The target was a DUF5388 domain-containing protein from Lactobacillaceae, possibly just one domain of it. The site was a largely helical surface with hydrophobic patches among polar and charged side chains, and the binder was a nanobody.

Target sequence: MSISSLNESNKTKSKQIDGVTFDTTLRIDNHLKNFMKAMVILGYSSTQQNGLAQLQKTFFESLTESEQNTLTTQIQTLETGDANKVKSK

Starting nanobody: QVQLVESGGGLVQVGGSLRLSCVVSGSTSRLIYIGWYRQAPGKRREMVADIFNYDVTSYAGSVKGRFTISRDNAKKTSYLQMNNVKPEDTGVYYCRLPPGGTYWGQGTQVTVSS

A model of the two together, with the target as the first chain:
């Protein structure tokens, strides 16, 4: 048991707001775009975005634990930044 | 600081079902990766299932079709639904998060009996 104190210590679980979600763009050339299209055509992914998510997972799994920690920390920093921008508008 | 608690283990009969939970506290943002692993006595810890951004999942071949991983980001919780369990599913089940190192808490024991 790695947790010695649960929610009883005055911390309601909060309903932490998930990060914000909005559409953005990524400019890529036709060769990489065709790779993404082929993934959908062949049934490896349901959409090109889902295909990117699967590639992200594959890359993540190829990393060492230390590299995974660094990558996820950086992603979480960017997620927090997006959430803060939405709140401060 | 991040903390992990696995729960939901216990005794289950062959062919039965069991649902495990992994609750994460101390995180301030969306969980990106959660993995479930298991270790039988005398064996190495092996990956059972994982879930990544946009609910992209993977399963070990020995559990595919029987186990389902999911998560609830609002509750910071991952679930492992174990259906049609077999004796070889017996072991201690752990969840893993990469940020802040890999935490292997005490895990939750699953024992499959006939």
């Amino acid at each position: 048991m790695s947790i010695s104190s649960l929610n009883e210590s005055n911390k309601t679980k909060s309903k932490q707001i998930d990060g914000v979600t909005f559409d953005t763009t990524l400019r890529i050339d036709n060769h990489l775009k065709n790779f993404m299209k082929a993934m959908v055509i062949l049934g490896y992914s349901s959409t090109q975005q889902n295909g990117l998510a699967q590639l992200q997972k594959t890359f993540f799994e190829s990393l060492t634990e230390s590299e995974q920690n660094t990558l996820t920390t950086q992603i979480q920093t960017l997620e927090t930044g997006d959430a803060n921008k939405v709140k401060s508008k | 600081q991040v903390q992990l608690v696995e729960s939901g283990g216990g005794l289950v009969q062959v062919g039965g079902s069991l649902r495990l939970s992994c609750v994460v506290s101390g995180s301030t943002s969306r969980l990106i990766y959660i993995g479930w692993y298991r270790q039988a006595p005398g064996k190495r810890r092996e990956m059972v299932a994982d879930i990544f951004n946009y609910d992209v999942t993977s399963y070990a071949g020995s559990v595919k079709g029987r186990f389902t991983i999911s998560r609830d980001n609002a509750k910071k919780t991952s679930y492992l639904q174990m259906n049609n369990v077999k004796p070889e599913d017996t072991g201690v089940y752990y969840c893993r998060l990469p940020p802040g190192g890999t935490y292997w808490g005490q895990g939750t024991q699953v024992t499959v009996s006939s």

All structures and binding changes described here were computed, not observed in experiments. Numbering runs sequentially along each chain, without an antibody scheme. Every mutation was in the nanobody, and each trial was compared with the template, the best design up to that point.

## Trial 1

Y33S/D50Q/F52Y/T57I altered CDR1 and CDR2. Y33 lay against target F60, D50 near the similarly charged target E61, and F52 across target Q56, K57 and F60; T57 only grazed target K57. The variant was predicted to bind less strongly. It had no reliable pose, so lost aromatic packing at position 33 was only one possible cause.

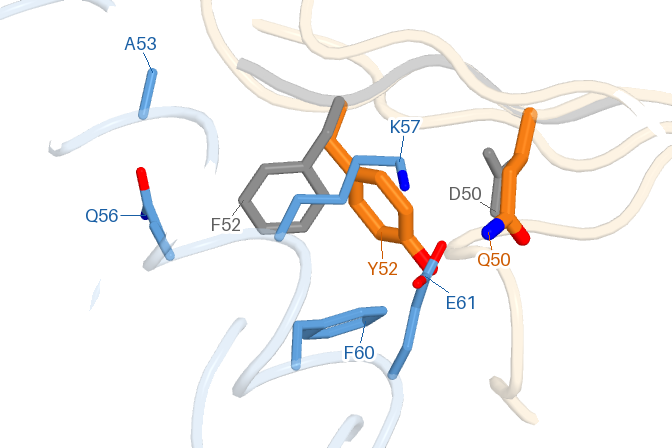
F52Y and D50Q laid onto the template's pose near target Q56, K57, F60 and E61, with old side chains gray, new ones orange and target residues blue. Throughout, dashed lines are the polar contacts of just the one model drawn; the description keeps to bonds found in a majority of the models.

## Trial 2

R30H/S58Q replaced an arginine that brushed target T21 and Q76 and a serine hydrogen-bonded to target K57. The pair appeared detrimental to predicted binding. The model could not place the variant with confidence; perhaps glutamine was too long to reproduce the serine's bond.

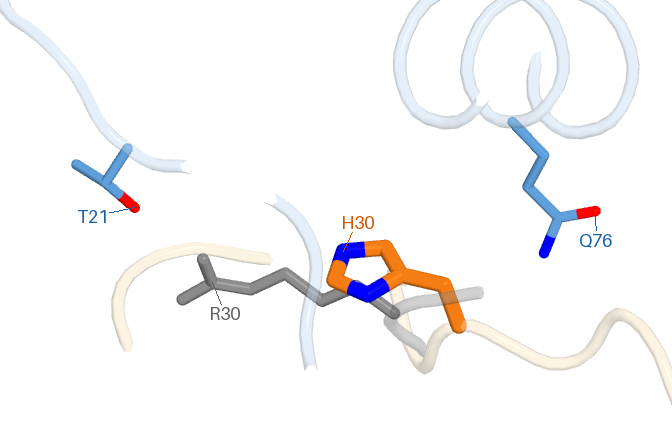
R30H laid onto the template's pose near target T21 and Q76.

## Trial 3

Y33P/F52R removed both aromatic rings touching target F60. In the model, this appeared to impair binding. No dependable pose emerged. Stripping the rings from a hydrophobic patch while putting a positive charge near target K57 was plausibly costly.

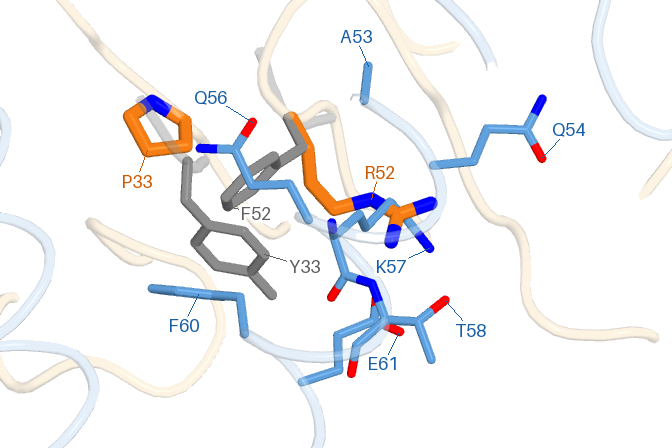
F52R and Y33P laid onto the template's pose near target Q56, K57 and F60.

## Trial 4

F52E/P99R put charges in place of F52 and of CDR3's P99, which rested on target T72 and Q76. Computed binding moved downward, again without a trustworthy pose. Glutamate might have paired with target K57, but would have covered target F60 poorly and sat near target E61.

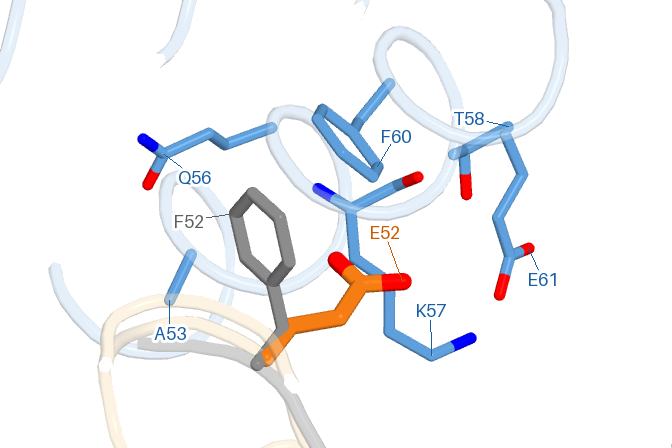
F52E laid onto the template's pose near target K57, F60 and E61.

## Trial 5

F52Y/N53Q/Y54G/S58T reworked CDR2. Besides the contacts of F52 and S58, N53 skimmed target A53 and Q56, and Y54 leaned on target A53. The model expected weaker binding. With the pose uncertain, the loss could not be assigned to any one mutation.

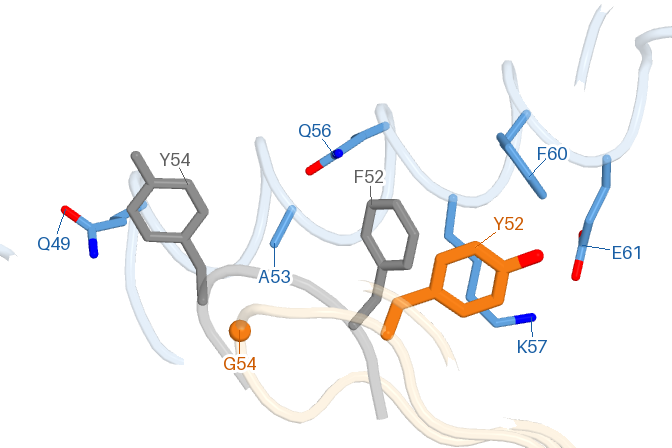
F52Y and Y54G with target Q49, A53, Q56, K57 and F60.

## Trial 6

F52L alone changed the ring spanning target Q56, K57 and F60. It appeared harmful to modelled binding and left no convincing pose. Since leucine is also hydrophobic, I inferred that phenylalanine's size and flat shape mattered here.

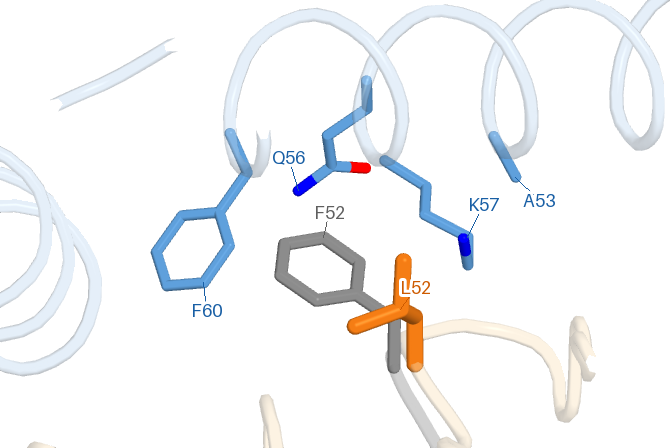
F52L with target A53, Q56, K57 and F60.

## Trial 7

R30K/D50N/F52Y/R96Y revisited three positions and added R96, which formed a salt bridge with target E65 and a hydrogen bond with target Q68. The set appeared to weaken predicted binding. No reliable pose resulted. Any relief from neutralizing D50 may have been outweighed by losing that bridge or adding a hydroxyl to F52.

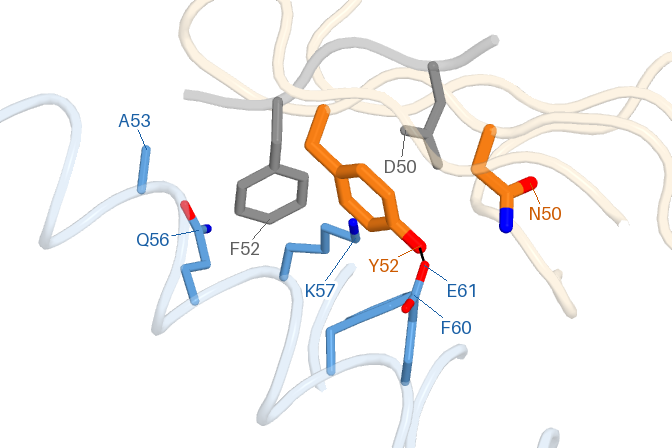
F52Y and D50N with target Q56, K57, F60 and E61.

## Trial 8

S27Y/P99F installed two aromatics. S27 had no consistent target contact, while P99 touched target T72 and Q76. Per the model, binding moved upward, and this became the template.

The pose shifted: Y27 hydrogen-bonded to target Q76, F99 packed against that same glutamine, and the nanobody's framework K76 gained a salt bridge with target D18. The larger side chains probably reached more surface, though their contributions could not be separated.

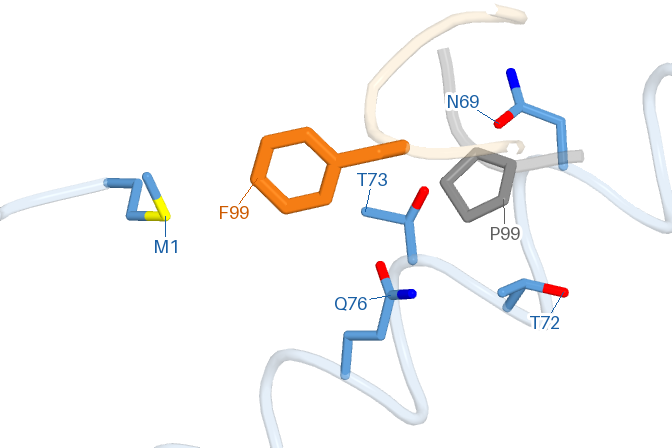
P99F with target N69, T72, T73 and Q76.

## Trial 9

R30H/I32Y/Y33A/S58Q changed four engaged residues. R30 now paired with target E79, I32 lay on target I75 and Q76, Y33 met target F60, and S58 hydrogen-bonded to target K57 and E61. Binding was predicted to be far weaker. No credible pose remained, perhaps because a salt bridge and hydrophobic packing were disturbed together.

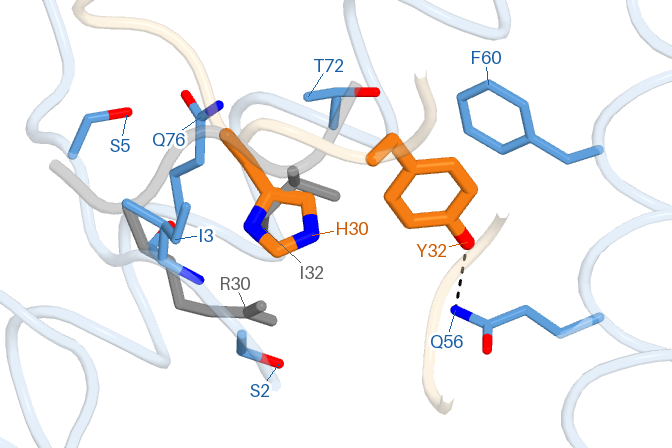
I32Y and R30H with target residues including F60, T72 and Q76.

## Trial 10

T28I changed a CDR1 residue whose backbone hydrogen-bonded to that of target I17. It appeared beneficial to computed binding and was carried forward.

I28 packed against target Q76. Y27 gave up its bond to that glutamine and settled on target K15 and I17, while S29 also met target I17 and I32 lost its packing on target Q76. Isoleucine keeps threonine's branching without the hydroxyl, and that extra nonpolar surface probably helped seat CDR1 between the target's loop and helix.

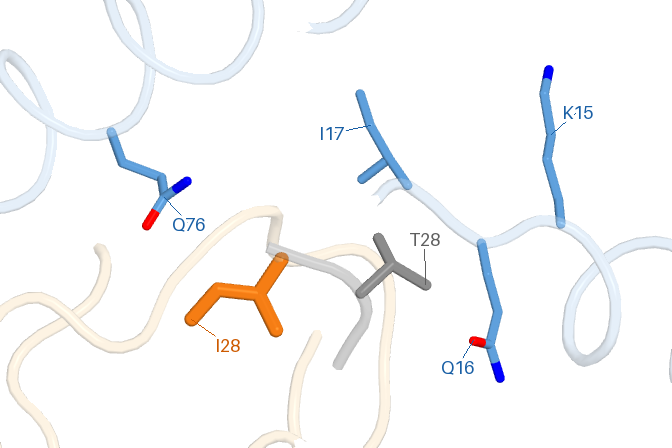
T28I with target K15, Q16, I17 and Q76.

## Trial 11

I28E/T102S replaced the isoleucine on target Q76 and a CDR3 threonine hydrogen-bonded to target E65 and N69. The pair appeared to impair modelled binding.

S102 kept both bonds, but E28 found no stable partner. Y27 returned to target Q76, and Y27 and S29 left target I17. This reversal of the previous rearrangement made position 28 the likelier cause.

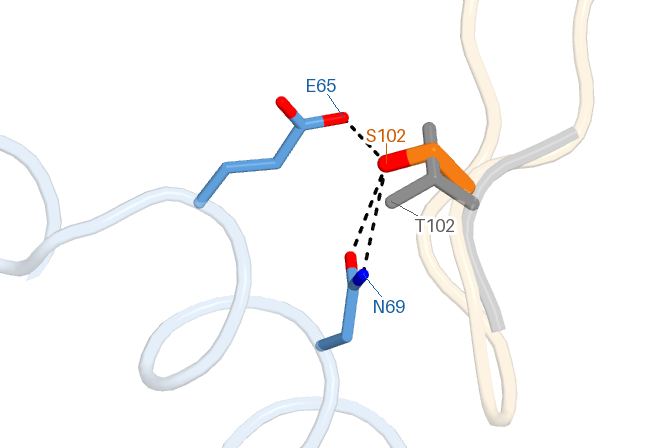
T102S with target E65 and N69, the old binder laid onto the new pose.

## Trial 12

D50E/R96N altered two salt bridges: D50's with target K57, made despite the nearby target E61, and R96's with target E65. Predicted binding moved downward.

E50 lost the bridge but stayed near the like charge, and N96 had no lasting contact. S58 also lost its bond to target K57. The variant seemed to retain the repulsion while giving up the attractions.

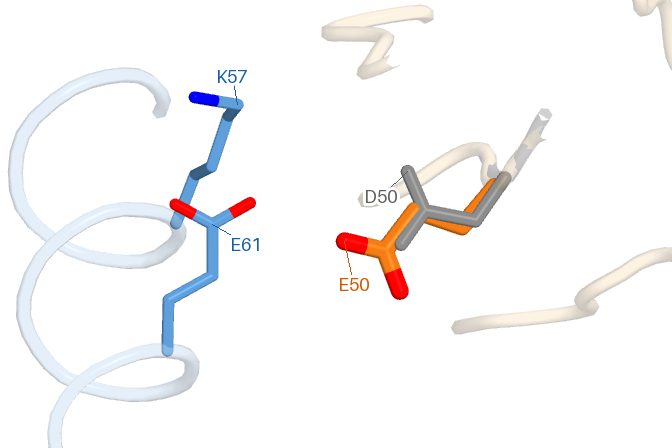
D50E with target K57 and E61.

## Trial 13

Y33P/G101S changed the tyrosine on target F60 and a glycine barely reaching target N69. The model expected this variant to bind less strongly.

P33 still touched target F60, and S101 remained marginal. CDR3 gained contacts, but Y27 left target I17 and S29 lost hydrogen bonds to target G19 and Q76. Proline's constrained backbone may have unsettled CDR1.

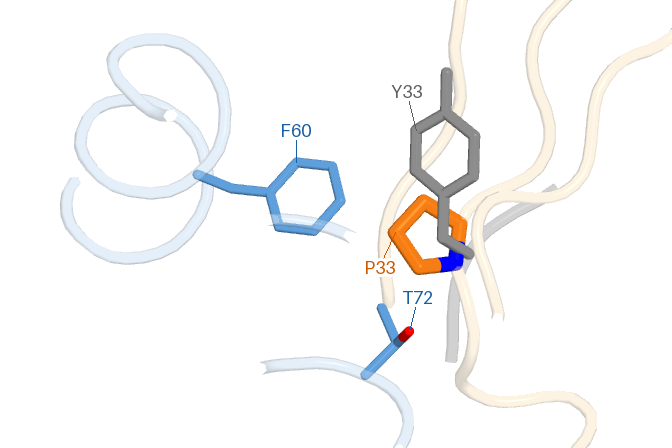
Y33P with target F60 and T72.

## Trial 14

S58D/G100L replaced the serine bonded to target K57 and E61 and a glycine whose backbone bonded to target T73. The pair appeared severely detrimental to predicted binding. There was no dependable pose to inspect, but aspartate could have repelled target E61, and leucine could have crowded the helix.

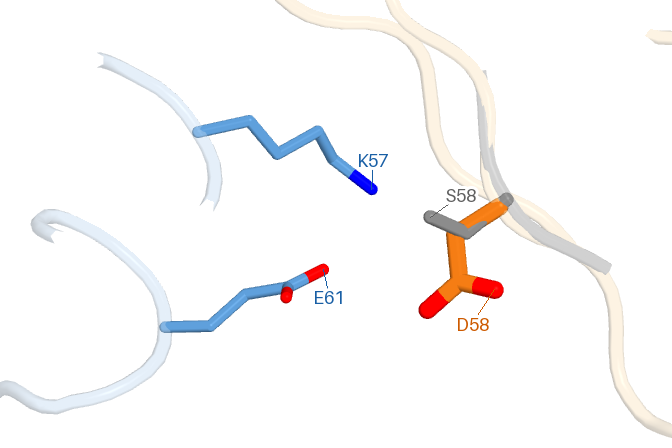
S58D laid onto the template's pose near target K57 and E61.

## Trial 15

Y33H/V56I shrank the ring on target F60 and enlarged the valine on target A53, Q54 and K57. This appeared to reduce computed binding.

Both replacements kept those partners. Elsewhere, Y27 gained target T80 and N84, while S29 and Y54 lost hydrogen bonds to target Q76 and Q49, respectively. These mixed changes did not clearly explain the result.

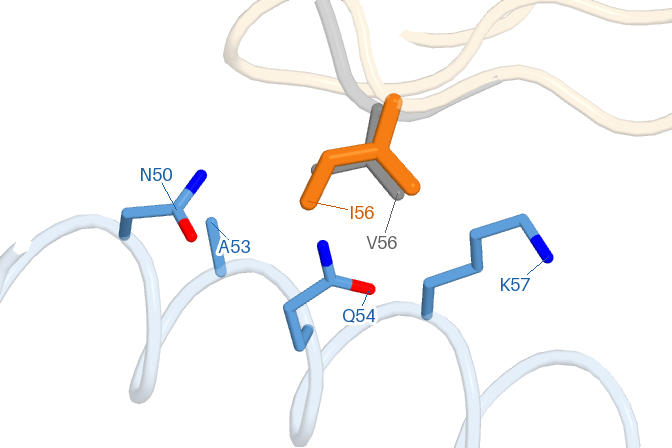
V56I with target N50, A53, Q54 and K57.

## Trial 16

N53S/R96W/F99Y/T102K fell mostly in CDR3. N53 packed and hydrogen-bonded with target Q56, R96 paired with target E65, F99 lay on target Q76, and T102 bonded to target E65 and N69. Modelled binding moved downward.

S53 kept only the hydrogen bond, Y99 kept its packing, and W96 hardly reached the target. K102 took over the salt bridge with target E65 but made no bond to target N69. Relocating the charge apparently did not cover the other losses.

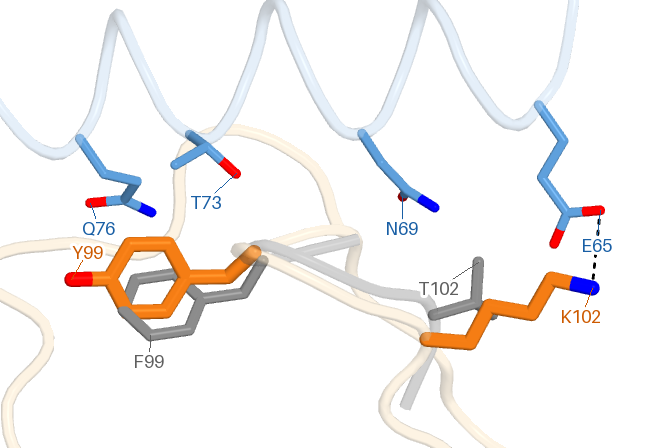
F99Y and T102K with target E65, N69, T73 and Q76.

## Trial 17

Y54M/F99L exchanged two aromatics for more flexible side chains. Y54 lay against target Q49 and A53, hydrogen-bonding to the former, and F99 against target Q76. The variant was predicted to bind more strongly and became the template.

M54 kept the packing without the hydrogen bond. L99 reached target T73 as well as Q76, and Y27 gained target T80. Leucine may have fitted the helix better, although neither mutation was tested alone.

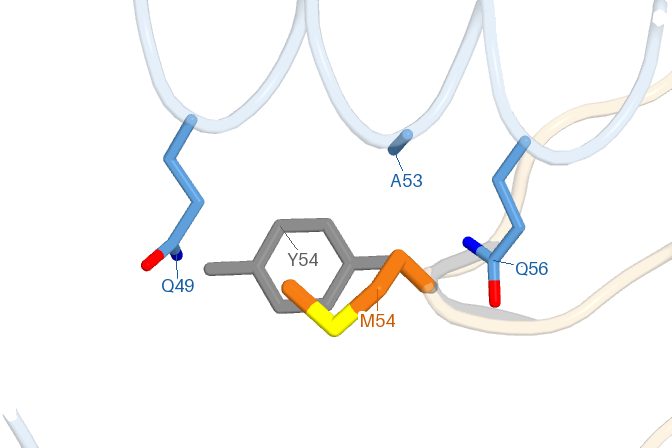
Y54M with target Q49, A53 and Q56.

## Trial 18

Y27N/R30K/N53T/S58D spanned CDR1 and CDR2. Y27 covered target K15, I17 and T80, R30 paired with target E79, N53 engaged target Q56, and S58 bonded to target K57. The set appeared highly detrimental to computed binding.

N27 only grazed target K15. K30 kept a backbone bond to target Q76 but lost the salt bridge, T53 kept only a hydrogen bond, and D58 sat near the negative target E61. Lost packing and poorer charge matching probably compounded each other.

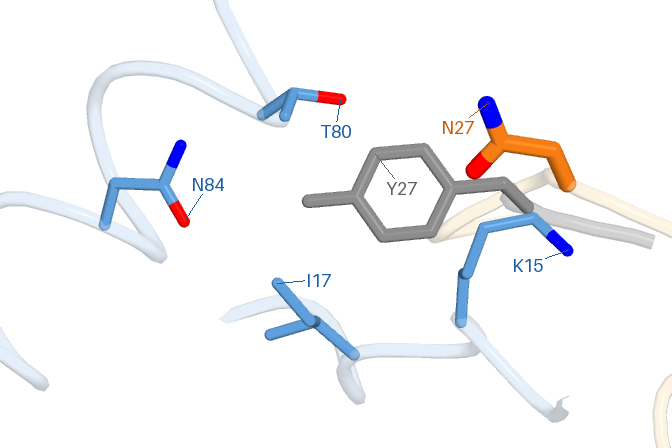
Y27N with target K15, I17, T80 and N84.

## Trial 19

D50Y/M54G/G101S/T102S changed CDR2 and CDR3. D50 lay between the opposite charges of target K57 and E61, M54 touched target Q49 and A53, G101 brushed target N69, and T102 bonded to target E65 and N69. The set appeared to improve predicted binding and was kept.

Y50 packed against target F60, while Y33 gained target Q56 and I32 gained target E79. G54 made no steady contact, S101 stayed peripheral, and S102 bonded only to target N69. Trading a conflicted charge for aromatic packing was the most plausible benefit, but it was not isolated. The other three substitutions had each appeared in earlier variants that fared worse, so those outcomes could not be read as verdicts on single residues.

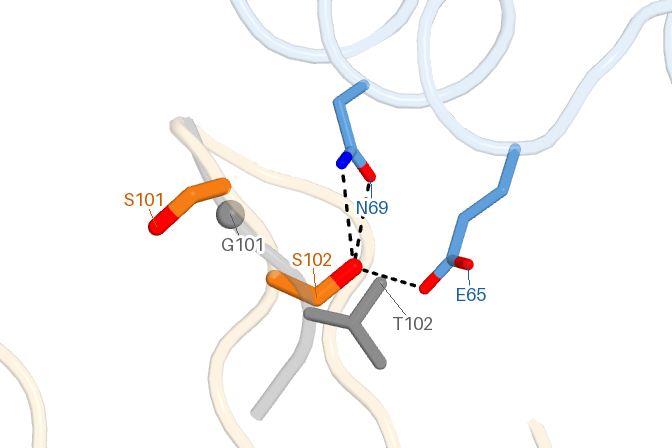
T102S and G101S with target E65 and N69.

## What the predictions favored

The best design came from trial 19 and carried S27Y/T28I/D50Y/Y54G/P99L/G101S/T102S relative to the start. It was predicted to bind far better than the starting nanobody, with a confidently modelled interface.

Final nanobody: QVQLVESGGGLVQVGGSLRLSCVVSGYISRLIYIGWYRQAPGKRREMVAYIFNGDVTSYAGSVKGRFTISRDNAKKTSYLQMNNVKPEDTGVYYCRLPLGSSYWGQGTQVTVSS

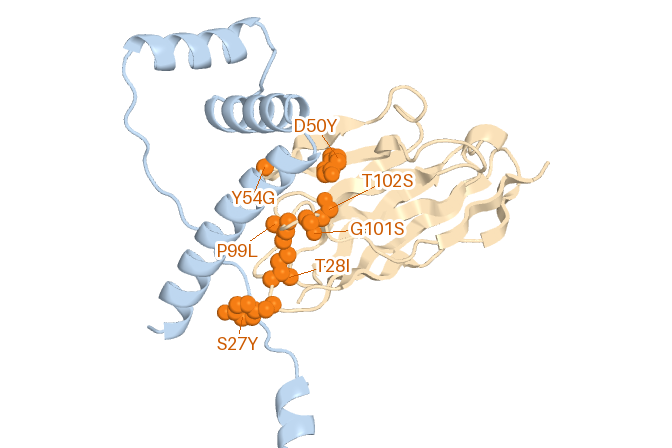
The final complex, with the target pale blue, the binder pale orange and side chains differing from the start as orange spheres.

The predictions favored aromatic cover for target F60, supplied by the binder's Y33, Y50 and F52, with P98 alongside. Phenylalanine at 52 had the most direct support, since even leucine alone fared worse. Along the helix bearing target T72, I75 and Q76, they favored aliphatic side chains at binder positions 28, 32 and 99. Binder Y27 provided a broad ring reaching from target K15 and I17 to T80 and N84.

Around this packing, the favored design kept binder R30 opposite target E79, framework K76 opposite target D18, and V56 against target A53, Q54 and K57. Small binder residues made close hydrogen bonds: S29 to target G19 and Q76, S58 to target E61, and G100, through its backbone, to target N69 and T73. Binder R96 ended up bonded to target Q68 and N69, while position 54 could do without a side chain.

The predictions argued for avoiding acidic residues at binder position 28 or near target E61 at positions 50 and 58, smaller side chains at 27, 33 and 52, bulk at 100, and replacement of either interface arginine. Most of these cautions came from combined mutations and remained inferences.